# An antibody Fv against the helical face of HPr

The antibody Fv covered a mostly helical face of the bacterial phosphocarrier protein HPr. One helix presented several charged side chains, and nearby helices offered patches of hydrophobic surface. Every structure and every effect on binding described here was computed, not measured.

Target sequence: MYEKTTKIINPTGLHARPASDFVKAAGKYKSEITVSNLESGVSCSAKSIIMILTLGLANGNRVKISAEGEDERKAVEGLVALIDSGIGE

Starting Fv: VH: EVQLVQSGAEVKKPGASVKVSCKASGYLSDDLEIHWVRQAPGQGLEWIGGILLVGGLPFYRRKFQGRVTMTADTSTSTVYMELSSLRSEDTAVYYCAREDIKVISYLDYWGQGTLVTVSS VL: DVQVTQSPSSLSASVGDRVTITCRSSQSIEYPIGLDPVSWYLHKPGKAPQLLIYEASKRASGVPDRFSGSGSGTDFTLTISSLQPEDFATYYCQQQYLSVETFGQGTKVEIK

The two are predicted to dock like this:
């Protein structure tokens, strides 16, 4: 298992299109990937658009990306980098 | 087999609105986006925007922001695109196209197209 | 905005010819994971566009192996190894980068 923490920088949070783009990226990895909202303590699969939208990641929320599998390091590093880029915002 | 069936051709005057429908045959998934692309006569393809079916969450190209509205009716598997304040430059064939965000990130199935003609 | 330039805008070719079409973006569109979100479509008048290539180099289901895609970063190429009668059409690249989708202006492939 490998994991890292980052912060949501999107002004309106991880919503609609940024959430869709995040889930698309997560789907390219073979690992099981978990996203945790550290403010609410709720977690979900990174590969479910419904669950990601329900997670309610707001601007400034601390988020943890955890992965288990053969590409776990690449998955966490790639998804954290994507979040830090603001996902097109 | 996935099919997207669009509403028929429309003739409109400048300043009017048009609403084009796109019905998916027997296919509903939370991981789908429906995108809209148009082609004006003698021009290339132009992306307008799309809608994430889960939650009915639209996103628009900046050029069309304020003139376009996209909605979804999951009970009928139908997506709509409405374009307002029509101009002659909006004369085009309008396509809907599917993107499956979970499996493939590209427009794999397209509707047959809807001709919208804007003329005085 | 990412700008996408396709070349040539048109070309004339004969059945059996090798055809190469290029697509260039104004900035790198690679996702952090090394993914190039570039697609190629074939379009004939009166018909819907047809997907040929996705992720820069992967053929869509049912697409003949004479079609291939390559490239990374800013420069992408569609190659038709041996042009067939049904291949005379207009070809579009599409680049999808961080919530923005942009089509090239198209390349019309005509019978010489």
């Amino acid at each position: 298992m490998y994991e890292k923490t980052t912060k949501i920088i999107n002004p309106t949070g991880l919503h609609a299109r940024p959430a869709s783009d995040f889930v698309k990226a997560a789907g390219k990895y073979k690992s099981e990937i978990t996203v945790s909202n550290l403010e609410s303590g709720v977690s979900c699969s990174a590969k479910s658009i419904i669950m990601i939208l329900t997670l309610g990641l707001a601007n400034g929320n601390r988020v943890k990306i955890s992965a288990e599998g053969e590409d776990e390091r690449k998955a966490v590093e790639g998804l954290v980098a994507l979040i830090d880029s603001g996902i097109g915002e | 087999e996935v099919q997207l069936v669009q509403s028929g051709a429309e003739v409109k005057k400048p300043g009017a609105s048009v609403k084009v429908s796109c019905k998916a045959s027997g296919y509903l998934s939370d991981d789908l986006e429906i995108h809209w692309v148009r082609q004006a006569p003698g021009q290339g393809l132009e992306w307008i925007g799309g809608i994430l079916l889960v939650g009915g969450l639209p996103f628009y190209r900046r050029k069309f922001q304020g003139r376009v509205t996209m909605t979804a009716d999951t009970s009928t598997s139908t997506v709509y695109m409405e374009l307002s304040s029509l101009r002659s430059e909006d004369t085009a064939v309008y396509y809907c196209a599917r993107e499956d965000i979970k499996v493939i990130s590209y427009l794999d199935y397209w509707g047959q197209g809807t001709l919208v003609t804007v003329s005085s | 905005d990412v700008q996408v330039t396709q070349s040539p805008s048109s070309l004339s070719a004969s059945v059996g010819d090798r055809v190469t079409i290029t697509c260039r973006s104004s900035q790198s569109i690679e996702y952090p994971i090394g993914l190039d979100p570039v697609s190629w479509y074939l379009h004939k008048p009166g018909k819907a566009p047809q997907l040929l290539i996705y992720e820069a180099s992967k053929r869509a289901s049912g697409v003949p192996d004479r079609f291939s895609g390559s490239g990374s970063g800013t420069d992408f190429t569609l190659t038709i190894s041996s042009l067939q009668p049904e291949d005379f059409a207009t070809y579009y690249c599409q680049q999808q980068y961080l919530s923005v989708e942009t089509f090239g202006q198209g390349t019309k492939v005509e019978i010489k």

Binder residues carry H: for the heavy chain or L: for the light chain, and target residues have no prefix. Numbering runs sequentially along each chain.

At the start, H:Glu33 and H:Glu99 formed salt bridges with Lys24, L:Glu55 with Lys28, and L:Glu101 with Arg17. CDR-H2 laid aliphatic side chains over Ala16, Ile49, Ile50 and Leu53, while CDR-L1 reached Lys28, Tyr29, Ala81 and Leu82. Each variant was made from the baseline, the best design up to that point, and compared with it.

## H:H35W + L:I33W

With H:H35W + L:I33W, the Fv was less likely to bind, by the model. H:His35 had only grazed Arg17, and L:Ile33 had rested against Lys28 and Tyr29. The variant could not be placed reliably on HPr. An indole may have been too bulky at either site.

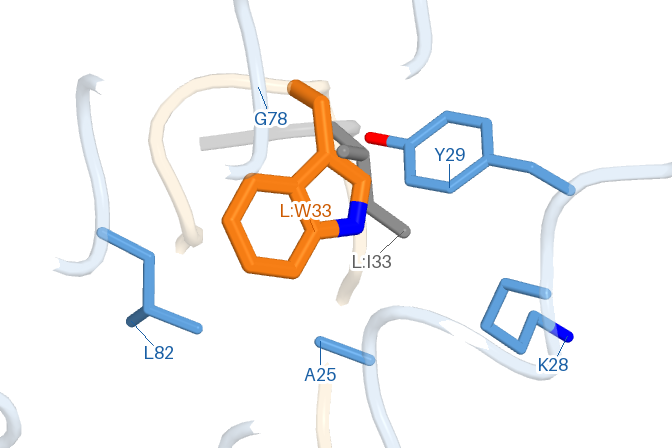
L:I33W near Lys28, Tyr29 and Leu82, with the old side chain gray, the new one orange and target residues blue. Each close-up shows one of several predicted models, with close polar atoms joined by dashes; the description keeps to bonds found in a majority of the models.

## H:D31E + H:H35Y

The pair H:D31E + H:H35Y left the predicted likelihood of binding about the same. H:Glu31, like the aspartate, hardly reached Ile49. H:Tyr35 gained a hydrogen bond to Arg17, and contacts appeared elsewhere, including one from L:Gln96 to Asp21. The added contacts brought no clear benefit, and the baseline stayed.

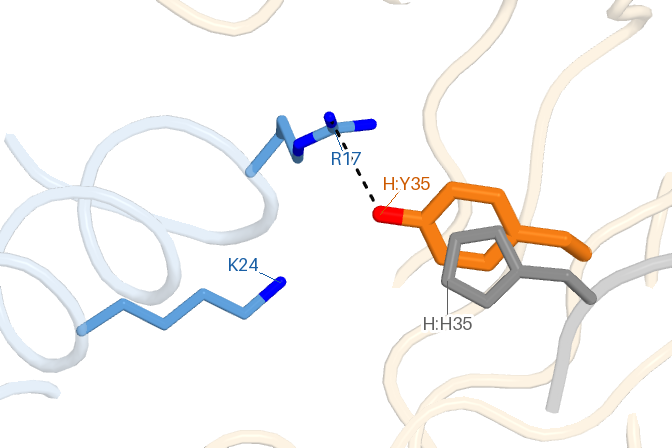
H:H35Y beside Arg17 and Lys24.

## L:L35I

On its own, L:L35I was about as likely to bind as the baseline in the model, and was not kept. Both isomers lay against Lys28, suggesting that this contact was insensitive to where the side chain branched.

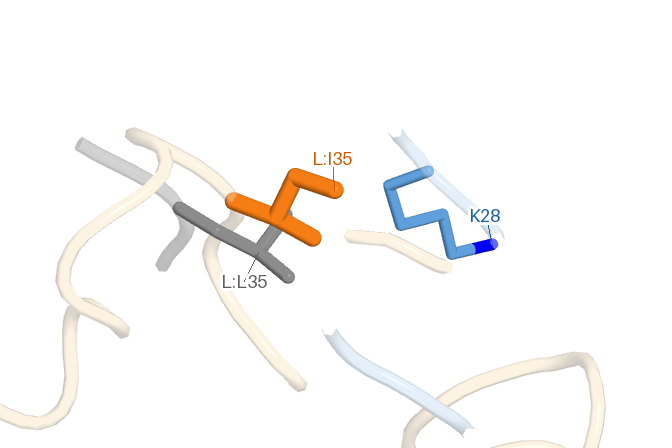
L:L35I next to Lys28.

## H:V54L + H:F59Y

The model judged H:V54L + H:F59Y less likely to bind. H:Val54 had sat against Ile49 and Ile50, and H:Phe59 against Arg17. Both edits were conservative, yet no dependable complex emerged to show whether the longer aliphatic chain or the added hydroxyl was responsible.

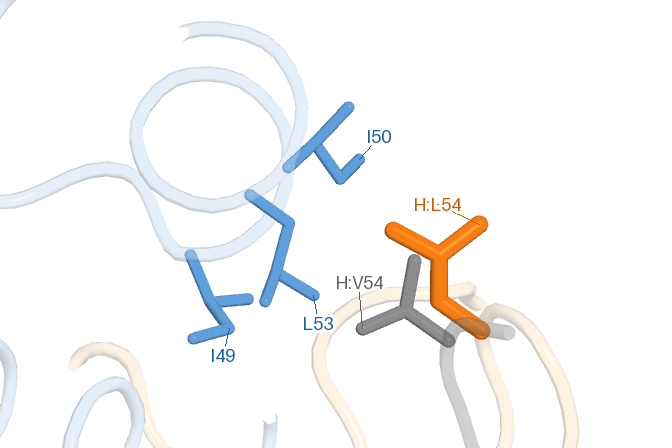
H:V54L with Ile49, Ile50 and Leu53.

## H:V54D + H:V103Q

Combining H:V54D + H:V103Q lowered the predicted chance of binding. H:Val103 had made no consistent contact, whereas H:Val54 had covered Ile49 and Ile50. Burying a carboxylate against isoleucines was a plausible cost, but the variant's placement was uncertain and the edits were not separated.

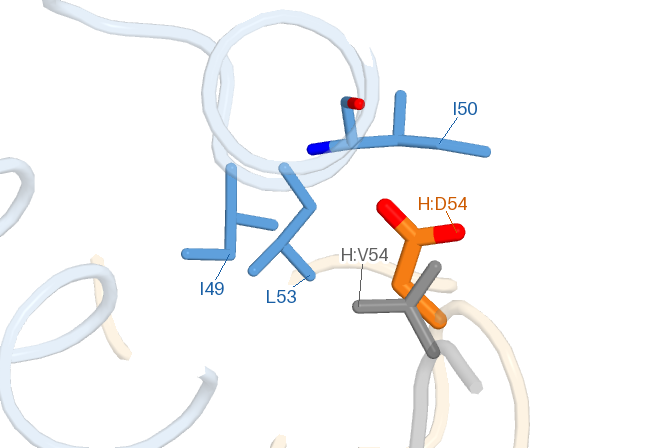
H:V54D with Ile49, Ile50 and Leu53.

## H:D30F + H:L57M

For H:D30F + H:L57M, the modelled likelihood of binding hardly moved, so neither edit was retained. H:Phe30 touched Ile50 as the aspartate had, and H:Met57 took over the leucine's contacts with Ala16 and Leu53. Neither found a new partner.

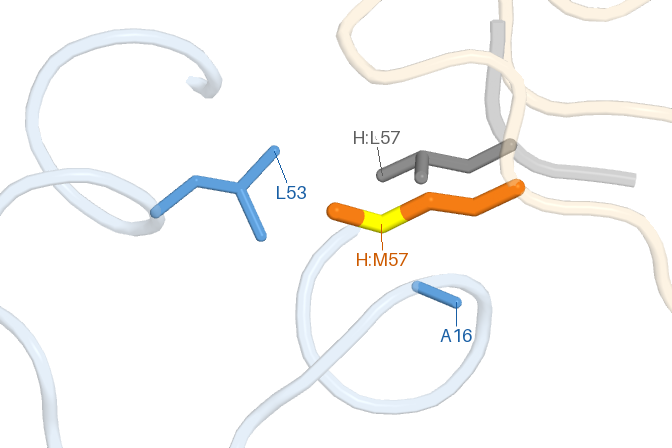
H:L57M near Ala16 and Leu53.

## H:L52M + L:P32N

The variant H:L52M + L:P32N came out less likely to bind in the prediction. H:Leu52 had contacted Ile49, and L:Pro32 had lain over Ala81 and Leu82. A more flexible chain at the former site or a polar amide at the latter might have loosened the packing, though there was no trustworthy structure to check.

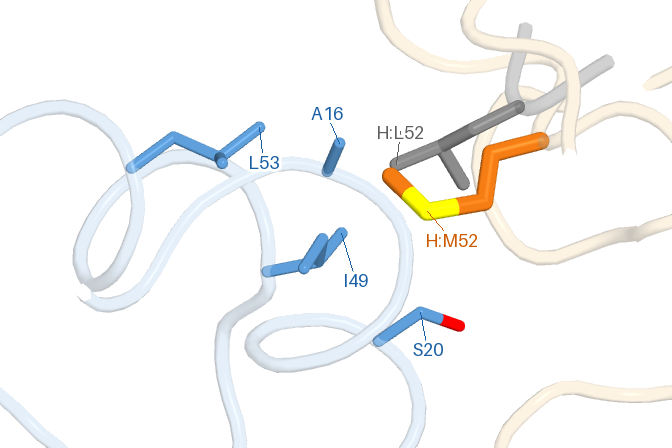
H:L52M among Ala16, Ser20, Ile49 and Leu53.

## H:F59Q + L:L35H

After H:F59Q + L:L35H, binding was less likely, by the model. H:Phe59 and L:Leu35 had leaned on Arg17 and Lys28, respectively. Those long basic side chains offer nonpolar surface as well as charge, which more polar partners may have covered poorly. The new contacts could not be established.

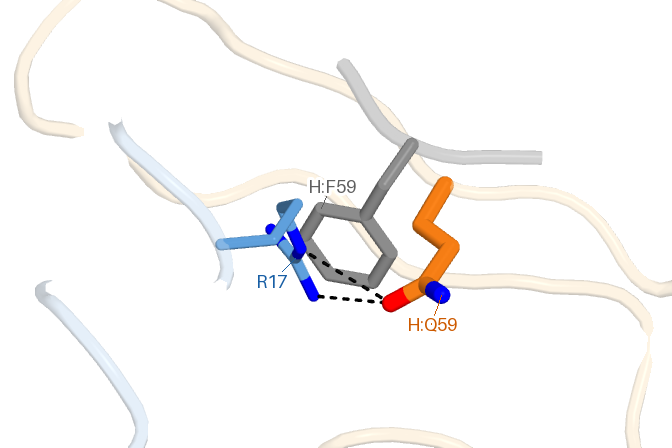
H:F59Q beside Arg17.

## L:P32I + L:L35F

With L:P32I + L:L35F, the Fv was more likely to bind, by the model, and became the baseline. L:Ile32 met Ala25, Lys28 and Tyr29, where proline had met Ala81 and Leu82. L:Phe35 kept the leucine's contact with Lys28 and added Tyr29, while L:Ile33 exchanged its packing against Tyr29 for a backbone hydrogen bond.

A closer fit of CDR-L1 around Tyr29 may have outweighed the loss of the L:Glu101 bridge to Arg17 and the H:Leu57 contact with Leu53. Neither edit could be credited alone.

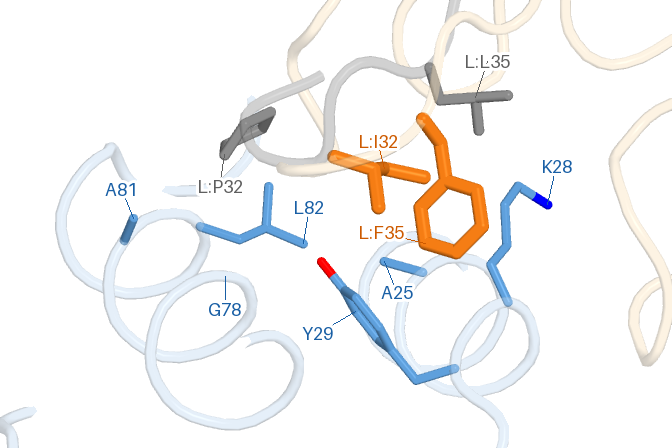
L:P32I + L:L35F with Ala25, Lys28, Tyr29, Ala81 and Leu82.

## H:L52F + L:L98D

The model rated H:L52F + L:L98D far less likely to bind. H:Leu52 had touched Ile49 and L:Leu98 had touched Ile87, but the variant had no well-defined position on the target. The ring may have crowded its site, or the aspartate may have suffered between hydrophobic Ile87 and acidic Asp21.

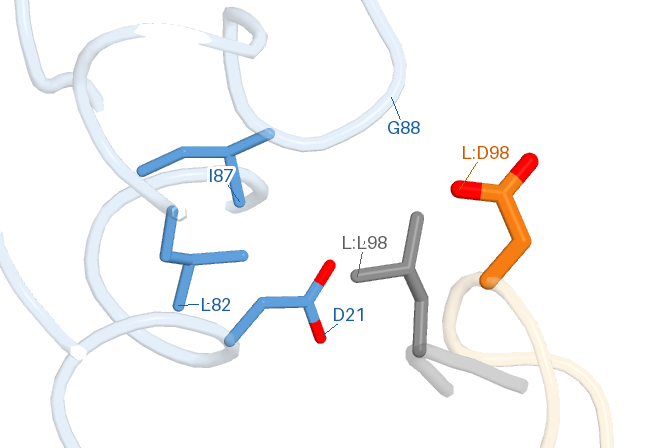
L:L98D, overlaid on the earlier design's pose, near Asp21, Leu82, Ile87 and Gly88.

## H:I104G + H:S105Y

The pair H:I104G + H:S105Y made binding far more likely in the model, and both edits were carried forward. Before, H:Ile104 had contacted Lys28, which H:Ser105 scarcely reached. Afterwards, H:Gly104 only brushed Lys24, while H:Tyr105 lay against Lys24 and Lys28 and hydrogen-bonded to the Ala25 backbone.

H:Glu33 also gained a bridge to Arg17 and H:Leu52 reached Ala16 and Ser20, although CDR-L1 gave up some contacts with Ala25 and Tyr29. One reading was that glycine made room for a ring to cover the lysines' aliphatic stems.

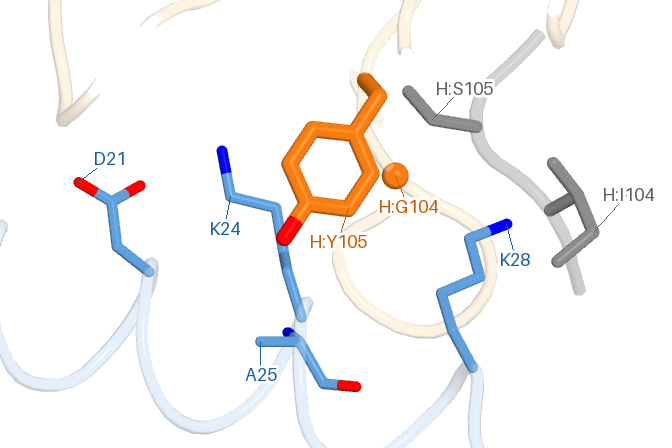
H:I104G + H:S105Y along Asp21, Lys24, Ala25 and Lys28.

## L:I32L

The edit L:I32L left the Fv about equally likely to bind, by the model. In this comparison, L:Ile32 touched Leu82 and made a backbone hydrogen bond to Tyr29, whereas leucine lay on Ala81 and Leu82. Polar links from H:Glu33 and L:Ser99 to Arg17 dropped out without evident cost. Isoleucine stayed.

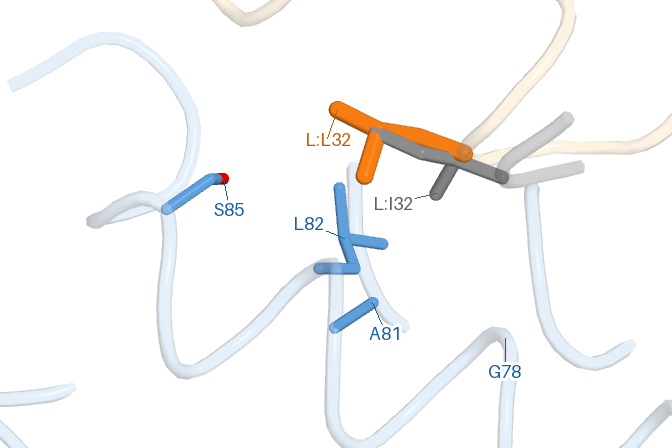
L:I32L near Gly78, Ala81, Leu82 and Ser85.

## H:G104Q

By itself, H:G104Q made the Fv far less likely to bind in the prediction. Glycine had skimmed Lys24, and glutamine merely skimmed Lys28. Farther away, H:Leu52 lost Ala16 and Ser20, and H:Ile101 traded Val23 for Ile49. Glycine therefore seemed to matter through loop shape, perhaps by letting its neighbours seat against the helix.

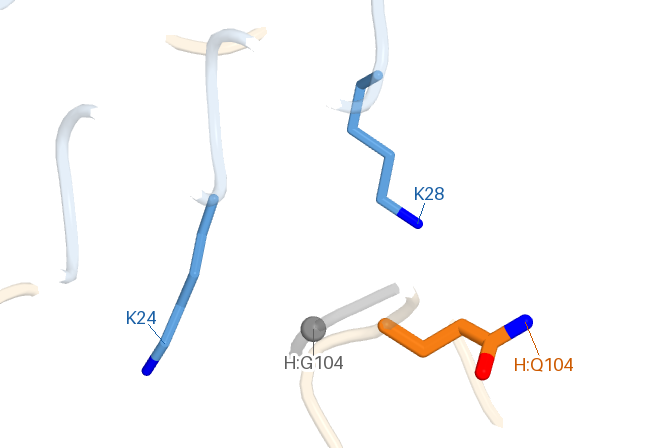
H:G104Q beside Lys24 and Lys28.

## L:Q96H

With L:Q96H, the predicted chance of binding rose, and the edit joined the baseline. Glutamine had hydrogen-bonded to Lys24, whereas histidine bonded to Asp21. Because Lys24 already had acidic partners, engaging the aspartate may have been a better use of this position. H:Ile101 also picked up Ile49, H:Tyr105 settled against Ala25, and L:Ile33 regained its backbone bond to Tyr29.

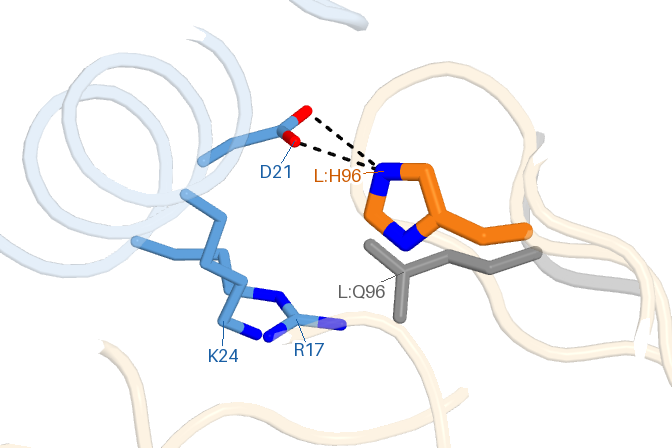
L:Q96H among Arg17, Asp21 and Lys24.

## H:I101Q + L:L98K

The variant H:I101Q + L:L98K was far less likely to bind, according to the model. H:Ile101 had spanned Val23, Lys24 and Ile49. Glutamine kept Lys24 and bonded to the Ser20 backbone, but left the hydrophobic partners. L:Lys98 touched Gly88 instead of the leucine's Ile87, and heavy-chain contacts with Ser20, Ile50 and Leu53 disappeared. Lost nonpolar packing at either site could have explained the drop.

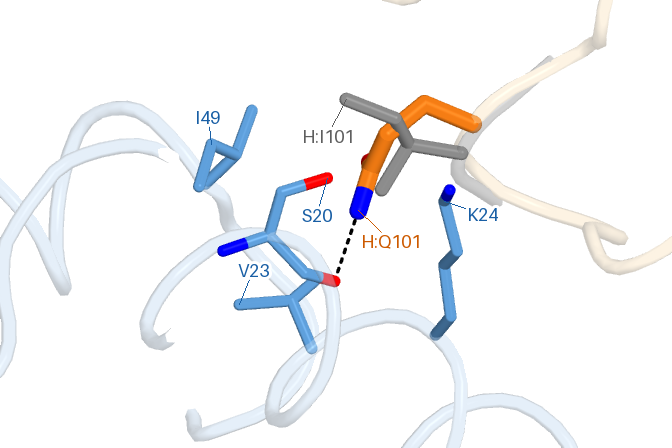
H:I101Q with Ser20, Val23, Lys24 and Ile49.

## H:E99L + H:Y105V

Together, H:E99L + H:Y105V sharply reduced the modelled likelihood of binding. The H:Glu99 salt bridge to Lys24 was gone, and leucine made only glancing contact. H:Val105 still reached Lys24 but lacked the tyrosine's hold on Ala25 and Lys28. L:Ile32 also shifted from Ala81 and Leu82 to Ala25. Both the missing charge and the missing ring were plausible causes.

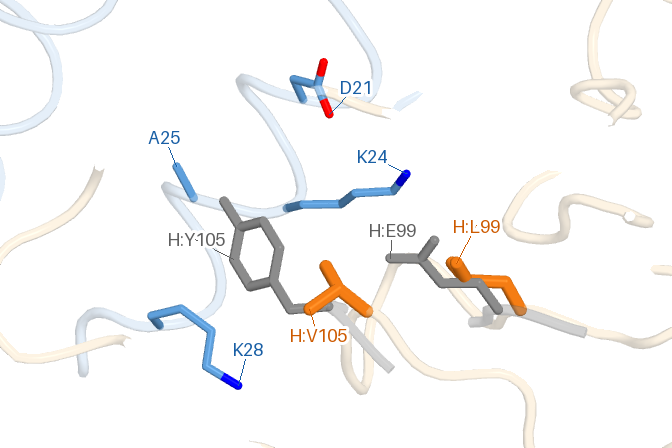
H:E99L + H:Y105V near Asp21, Lys24, Ala25 and Lys28.

## H:Y105F + L:E101D

The model found H:Y105F + L:E101D about as likely to bind as the baseline, which stayed. H:Phe105 preserved the packing against Lys24, Ala25 and Lys28 without the hydrogen bond, and L:Asp101 bridged to Arg17 as glutamate had. This suggested that the tyrosine's ring mattered more than its hydroxyl.

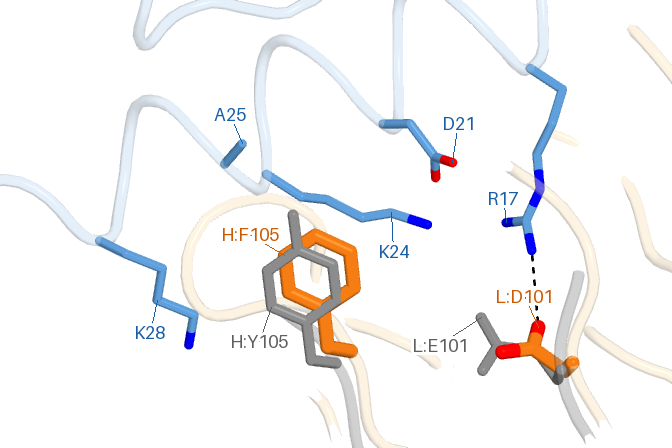
H:Y105F + L:E101D with Arg17, Lys24, Ala25 and Lys28.

## H:I101Q + H:Y105W

For H:I101Q + H:Y105W, binding was predicted to be far less likely. This time H:Gln101 kept the isoleucine's partners while bonding to the Ser20 backbone. H:Trp105 retained the ring's packing and moved its hydrogen bond from Ala25 to Asp21.

These local contacts did not explain the drop, although elsewhere H:Asp30 lost Ile50, H:Leu52 lost Ser20 and L:Phe35 lost Ala25. Both variants containing H:I101Q fared much worse, which cast suspicion on that edit without isolating it.

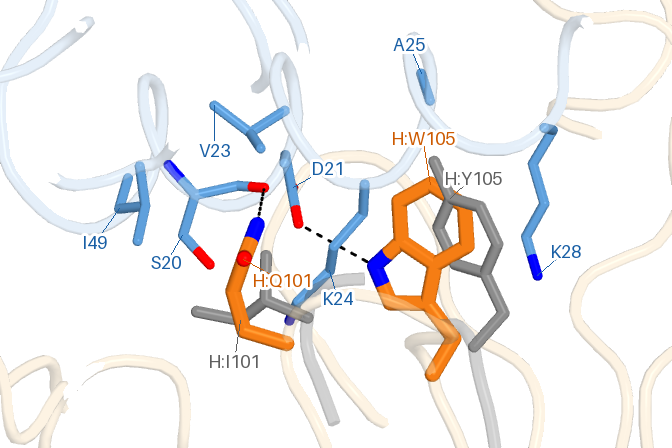
H:I101Q + H:Y105W among Ser20, Asp21, Val23, Lys24, Lys28 and Ile49.

## L:P32I + L:L35F + H:I104G + H:S105Y + L:Q96H

The best design overall carried these five edits and was far more likely to bind than the starting Fv, by the model. Its interface was predicted with confidence.

Final Fv: VH: EVQLVQSGAEVKKPGASVKVSCKASGYLSDDLEIHWVRQAPGQGLEWIGGILLVGGLPFYRRKFQGRVTMTADTSTSTVYMELSSLRSEDTAVYYCAREDIKVGYYLDYWGQGTLVTVSS VL: DVQVTQSPSSLSASVGDRVTITCRSSQSIEYIIGFDPVSWYLHKPGKAPQLLIYEASKRASGVPDRFSGSGSGTDFTLTISSLQPEDFATYYCQQHYLSVETFGQGTKVEIK

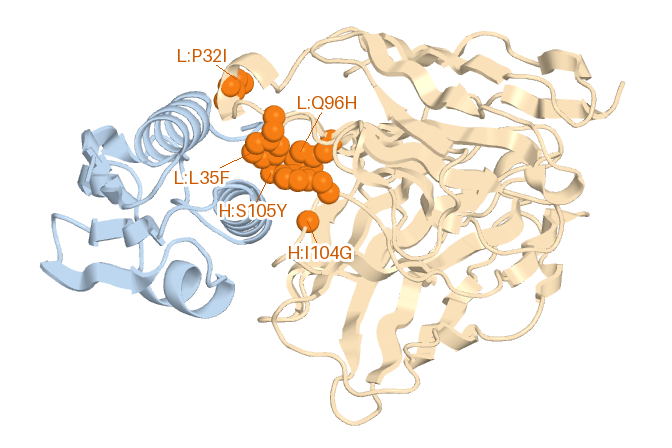
The whole final complex, with HPr pale blue, the Fv pale orange and side chains that differ from the start as orange spheres.

The predictions favored a binder that paired the charges of the Arg17 to Lys28 helix and also covered its nonpolar surface. Acids at H:33, H:99, L:55 and L:101 met the basic residues, while L:His96 and L:Ser99 engaged Asp21. Tyrosine or phenylalanine at H:105 lay across Lys24, Ala25 and Lys28, with glycine beside it at H:104. Single edits directly supported glycine over glutamine at H:104 and histidine over glutamine at L:96.

On the flanks, the favored designs kept hydrophobic side chains: H:Leu52, H:Val54 and H:Ile101 around Ile49, H:Phe59 against Arg17, and L:Leu98 against Ile87. In CDR-L1 they had isoleucine or leucine at L:32, together with L:Phe35 by Lys28 and Tyr29.

The clearest thing to avoid was replacing H:Gly104 with a long side chain such as glutamine. Paired edits argued more tentatively against making the hydrophobic positions polar or charged, enlarging H:52 or H:54, introducing tryptophan, or removing the H:99 acid along with the H:105 ring. Extra hydrogen bonds did not reliably raise the predicted likelihood of binding.